Researcher: The target is an ADP-ribosyl cyclase/cyclic ADP-ribose hydrolase from Rosaceae, possibly just one domain of it.

Target sequence: MARASAPAVFPWKYHVFLSFRGEDTRRGFTDHLYKQLEARGIKTFRDEPELERGTDINPELLKAIDQSRSAIIVLSTNFASSSWCLRELTHIVRCMEEKKRIFPIFYGVEPSDVRHQRGSFGEAFAEHEVNYQEHMEEVNEWRKSLERVANLAGWNSKDCR

Starting minibinder: QDIADMTPAQRRAMRRHLKRMLRLIRRYIRDYIAEEGDDDWLDFLIRLLEILTIVFRHAIGQN

Modeller: All structures and binding effects here are computed predictions, with no experimental measurement behind them.

Researcher: What happens with M6R and Y32L in the binder?

Modeller: Predicted affinity is higher, so this mutant becomes the working design. In a binder loop, Met6 packs against target Tyr107, whereas Arg6 only grazes Tyr107 and Gly108. On helix 1, Tyr32 brushes target Arg69, and Leu32 makes no lasting contact. Binder His17 trades a hydrogen bond to the target's Val109 backbone for one to Glu110. These contacts don't clearly explain the gain.

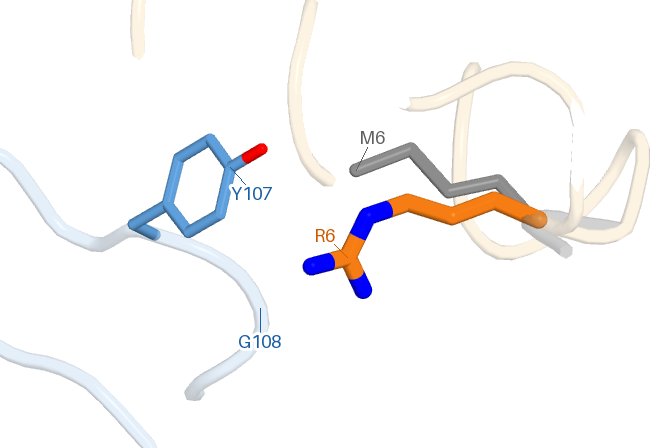
M6R beside target Tyr107 and Gly108, with the old side chain gray, the new one orange and target residues blue. The close-ups each come from a single predicted structure, whose polar contacts are dashed; only those that persist from model to model count as bonds in the text.

Researcher: And R47W, on helix 2?

Modeller: The modelled interface deteriorates sharply, and we keep Arg47. It hydrogen-bonds to the backbone of target Arg40, while the tryptophan mutant has no reliable placement. The rigid ring may be too bulky here.

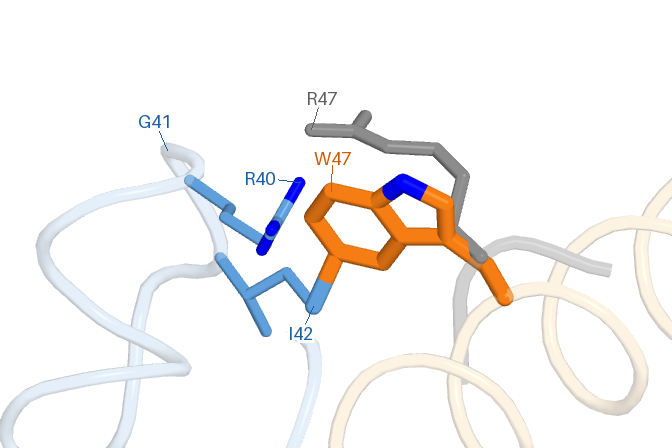
R47W with target Arg40, Gly41 and Ile42.

Researcher: What about R20I, on helix 1?

Modeller: That swap is predicted to boost binding and joins the working design. Arg20 hardly reaches target Ala153, but Ile20 rests against it, plausibly a better match for a small nonpolar residue. Binder Arg6 also gains a hydrogen bond to target Tyr107, and binder His17 one to the Phe106 backbone.

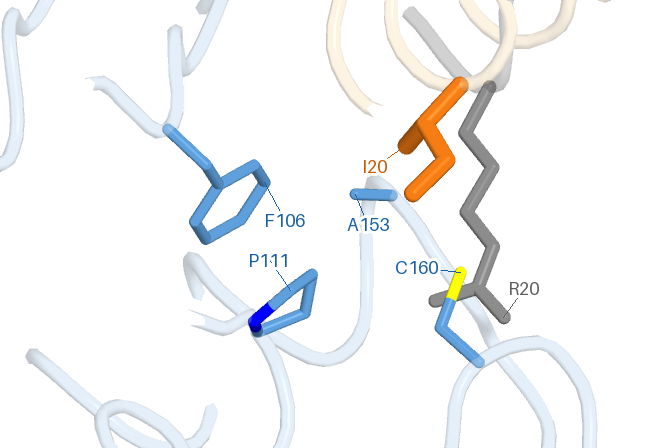
R20I with target Phe106, Pro111, Ala153 and Cys160.

Researcher: How do M14N and Y28L fare on that helix?

Modeller: They score far below the working design and are dropped. Asn14 keeps methionine's contact with target Tyr107 and adds a hydrogen bond to the Gly108 backbone. Leu28 retains tyrosine's contact with target Phe103 but loses Lys100, and binder Asp31 loses its salt bridge to that lysine. Removing the ring may be the costlier change.

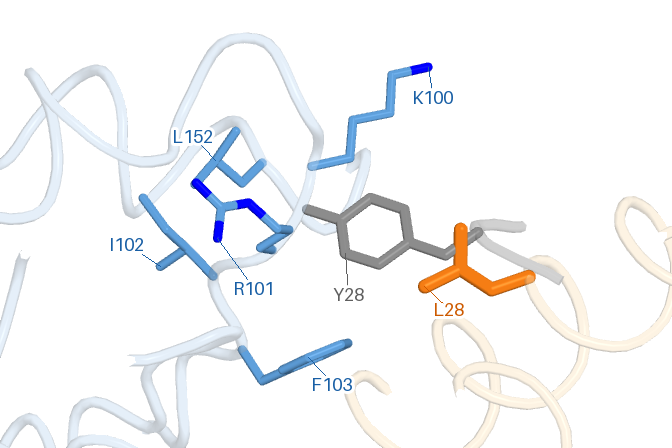
Y28L with target Lys100, Arg101, Ile102, Phe103 and Leu152.

Researcher: Suppose we combine G37D and R47E.

Modeller: Predicted affinity increases greatly, and both enter the working design. Loop position 37 has no stable target contact with either residue. Arg47 by now only skims target Ile42, whereas Glu47 lies against target Arg40 and forms a salt bridge. Replacing like charges with opposite ones probably helps, though neither swap appears alone. Binder Met14 and His17 also settle against target Gly108, while binder Arg16 loses its salt bridge to Glu110.

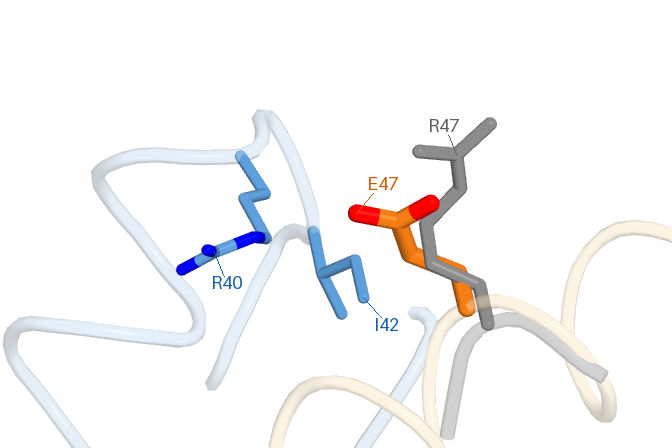
R47E with target Arg40 and Ile42.

Researcher: What do F44N and F56L do on helix 2?

Modeller: The mutant scores far below the working design, with no trustworthy pose, so both phenylalanines stay. Phe44 covers target Val16, Ile42 and Phe103, and Phe56 meets target Phe29 and Ile105. These greasy patches likely favor large nonpolar side chains, but the two losses can't be separated.

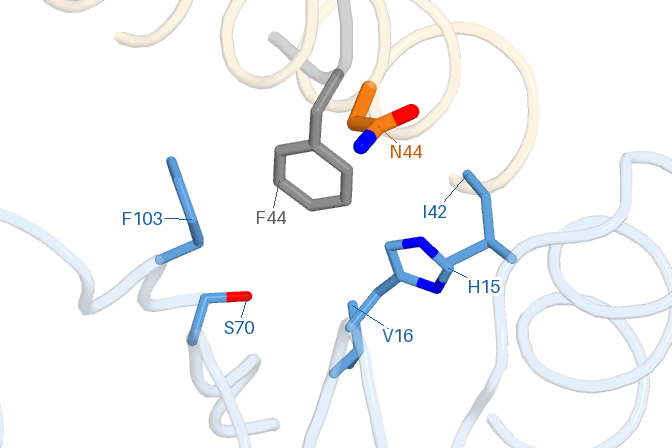
F44N, overlaid on the earlier design's pose, with target His15, Val16, Ile42, Ser70 and Phe103.

Researcher: How about L32R with D38E?

Modeller: Predicted affinity is much lower, and neither is kept. In the current working design, Leu32 packs against target Lys100 and Phe103, and Arg32 holds neither. Loop residue Glu38 preserves aspartate's salt bridge to target Arg69. The binder shifts and loses its Gly108 contacts, so I suspect the missing leucine.

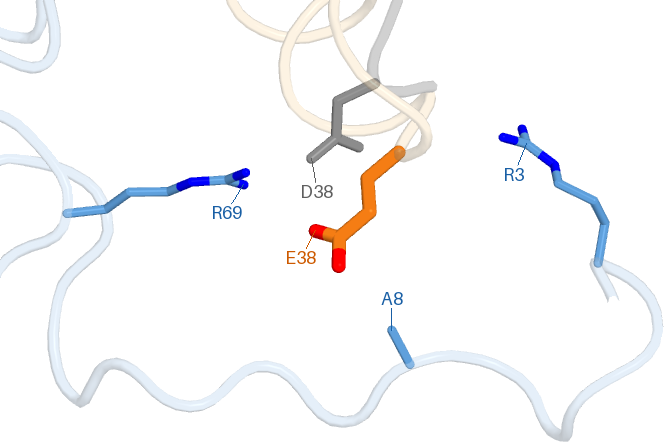
D38E with target Arg3, Ala8 and Arg69.

Researcher: And I25V with D38W?

Modeller: This pair is predicted to diminish binding greatly and is discarded. Ile25 on helix 1 touches target Trp155, which the shorter valine doesn't hold. Uncharged Trp38 forfeits the salt bridge to target Arg69. The pose moves and binder Asp37 takes over that bridge, apparently without making up for the losses.

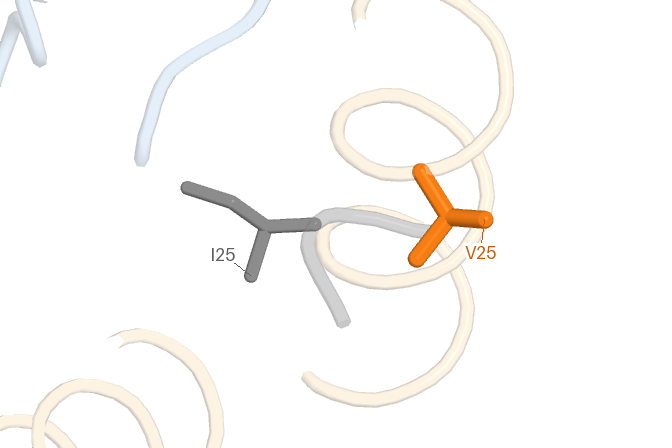
I25V, with the old binder overlaid on the new pose and no target residue near enough to draw.

Researcher: What comes of Y28S and I51M?

Modeller: The modelled interface deteriorates markedly, so the working design stands. Tyr28 now hydrogen-bonds to the target's Ile102 backbone and packs against Phe103 and Leu152, while little Ser28 merely grazes Ala153. On helix 2, Met51 keeps isoleucine's contacts with target Leu37 and Arg40 and adds Leu33 and Gln36. Losing the tyrosine seems the likelier cause.

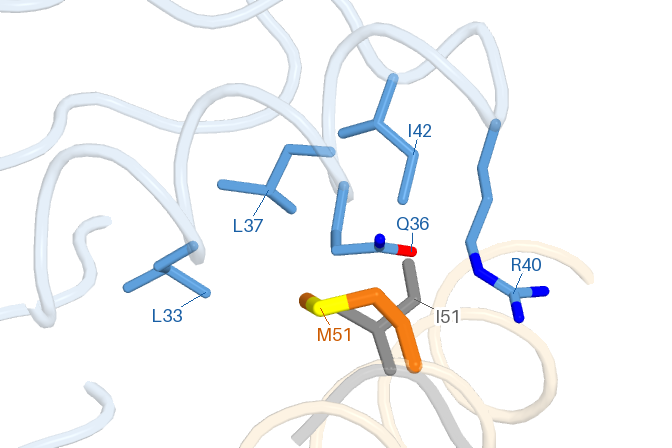
I51M with target Leu33, Gln36, Leu37, Arg40 and Ile42.

Researcher: What does M14N do alone?

Modeller: Predicted affinity is about the same, and Met14 stays. Asn14 gives up the packing on target Tyr107 and Gly108, so that contact seems dispensable. This points to Y28L in the earlier pair, although the surrounding design has since changed.

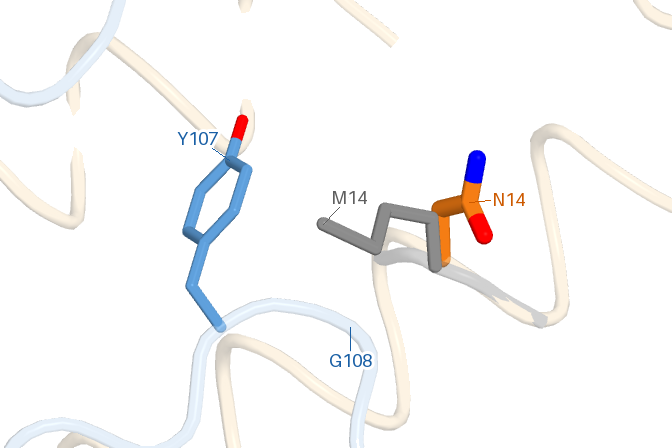
M14N with target Tyr107 and Gly108.

Researcher: And L48M, on helix 2?

Modeller: It scores level with the working design and isn't adopted. Methionine keeps leucine's contact with target Phe103 and reaches Ile72, but binder Leu32, Trp41 and Glu47 each lose some packing. Gains and losses may cancel.

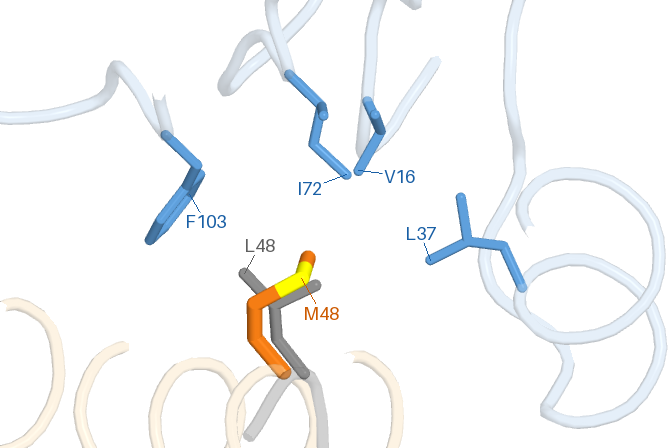
L48M with target Val16, Leu37, Ile72 and Phe103.

Researcher: What about M14F?

Modeller: The modelled interface is essentially unchanged, so methionine remains. Phenylalanine rests on the same target residues, Tyr107 and Gly108. With both a polar and an aromatic replacement tolerated, this position looks permissive.

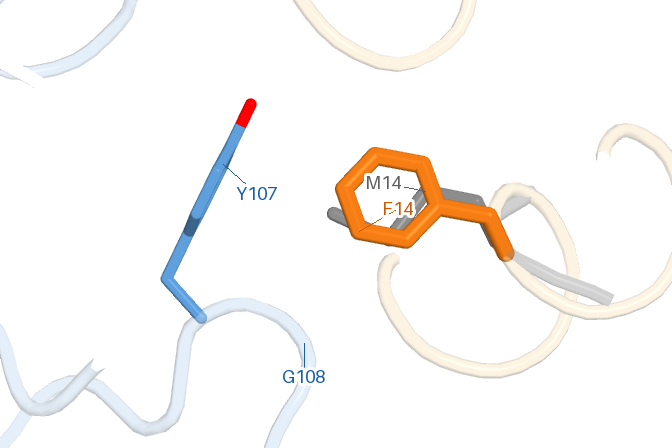
M14F with target Tyr107 and Gly108.

Researcher: Take E47M and V55I together.

Modeller: Predicted affinity decreases steeply, and we keep neither. Met47 lies against target Arg40 and Ile42 but cannot form glutamate's salt bridge. Ile55, further along helix 2, retains valine's contacts with target Phe29, Leu33 and Gln36 and adds His32. The lost charge pair is a plausible cause, though binder Ile25 also leaves target Trp155.

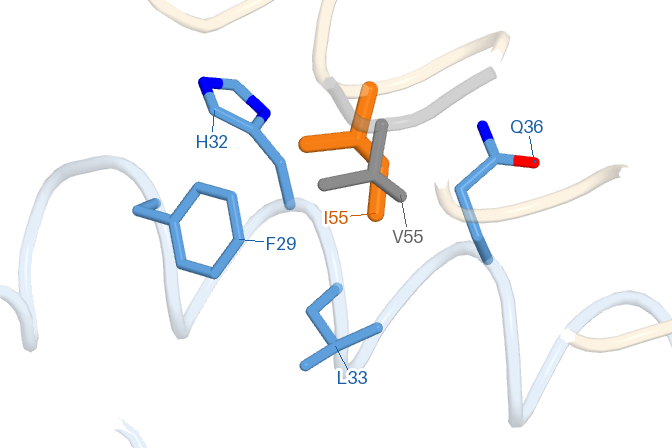
V55I with target Phe29, His32, Leu33 and Gln36.

Researcher: How do I54Q and V55Y compare?

Modeller: They score below the working design and are set aside. Ile54 hardly touches the target, whereas Gln54 hydrogen-bonds to its Arg40. Tyr55 hydrogen-bonds to target His32 and the Phe29 backbone but abandons Leu33 and Gln36. Binder Ile25, Glu47 and His58 lose packing too, so the new bonds may not repay a poorer fit.

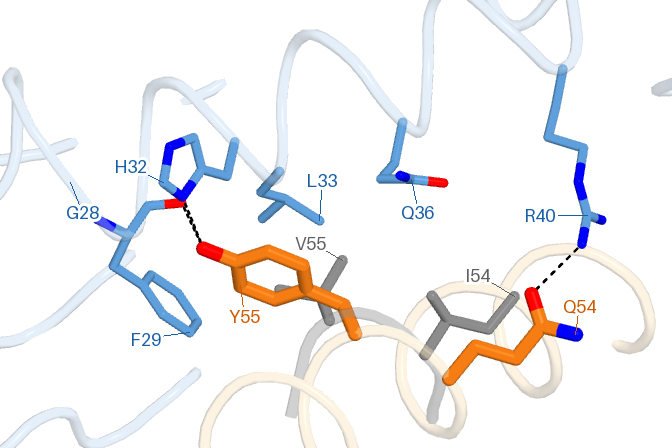
V55Y and I54Q with target Gly28, Phe29, His32, Leu33, Gln36 and Arg40.

Researcher: What is the effect of L32V?

Modeller: Predicted affinity is lower, so Leu32 stays. Valine loses the packing on target Lys100 and Phe103, and the binder shifts, giving up its Gly108 contacts as it does with Arg32. Leucine's nonpolar reach seems to help hold this pose.

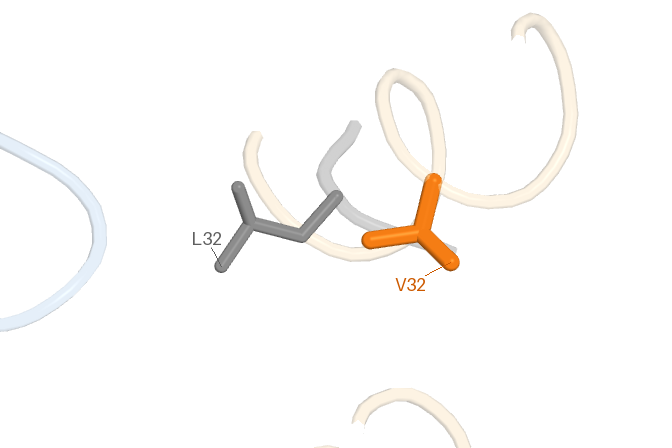
L32V, with the old binder overlaid on the new pose and no target residue within drawing range.

Researcher: And L48Q with H58D?

Modeller: The modelled interface deteriorates severely, and both are left out. Gln48 loses leucine's contact with target Phe103, Asp58 at the end of helix 2 loses histidine's contact with target His32, and the pose moves. Since methionine is tolerated at 48, polarity may be the problem there, but either swap could contribute.

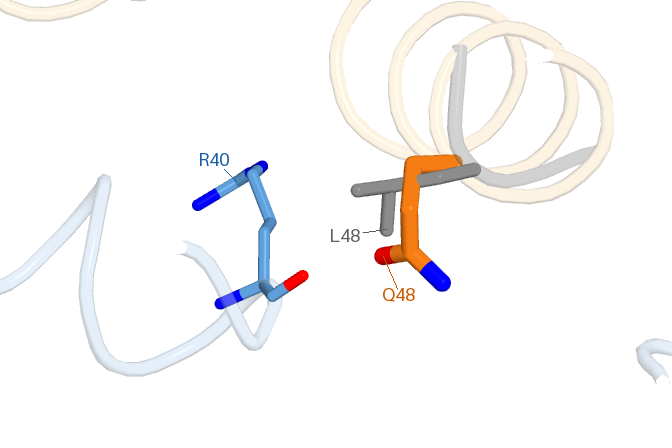
L48Q, with the old binder overlaid on the new pose, and target Arg40.

Researcher: Which design is best overall?

Modeller: The one carrying M6R, R20I, Y32L, G37D and R47E. It scores far above the start, and its interface is predicted with confidence.

Final sequence: QDIADRTPAQRRAMRRHLKIMLRLIRRYIRDLIAEEDDDDWLDFLIELLEILTIVFRHAIGQN

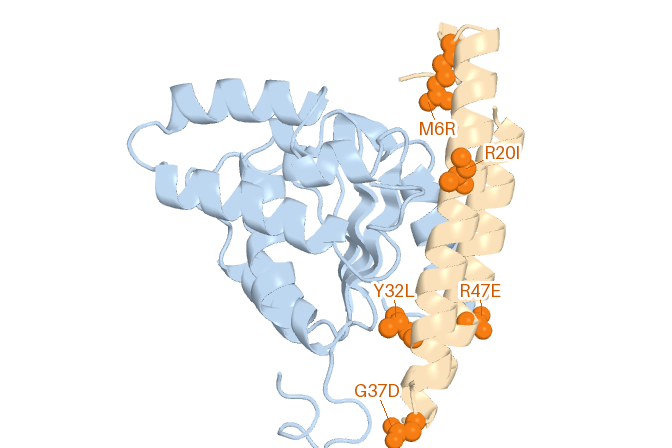
The final complex, with the target pale blue, the binder pale orange and side chains that differ from the start as orange spheres.

Researcher: What does this target want from a binder?

Modeller: The predictions favor nonpolar and aromatic side chains around target Phe103, supplied by binder Tyr28, Ile29, Leu32, Trp41, Phe44, Leu45 and Leu48. Binder Ile25 meets target Trp155, while Ile51, Val55 and Phe56 cover the stretch from target Phe29 to Arg40. They also favor acids at binder positions 38 and 47, facing target Arg69 and Arg40, and keep binder His17 hydrogen-bonded to the target's Phe106, Gly108 and Glu110. Position 14 is flexible, and 48 accepts methionine.

They disfavor shortening Leu32 and putting tryptophan at 47. Shrinking Tyr28, making 44 or 48 polar, removing the acid at 38 or 47 and enlarging Val55 also look unfavorable, though that evidence comes from paired swaps.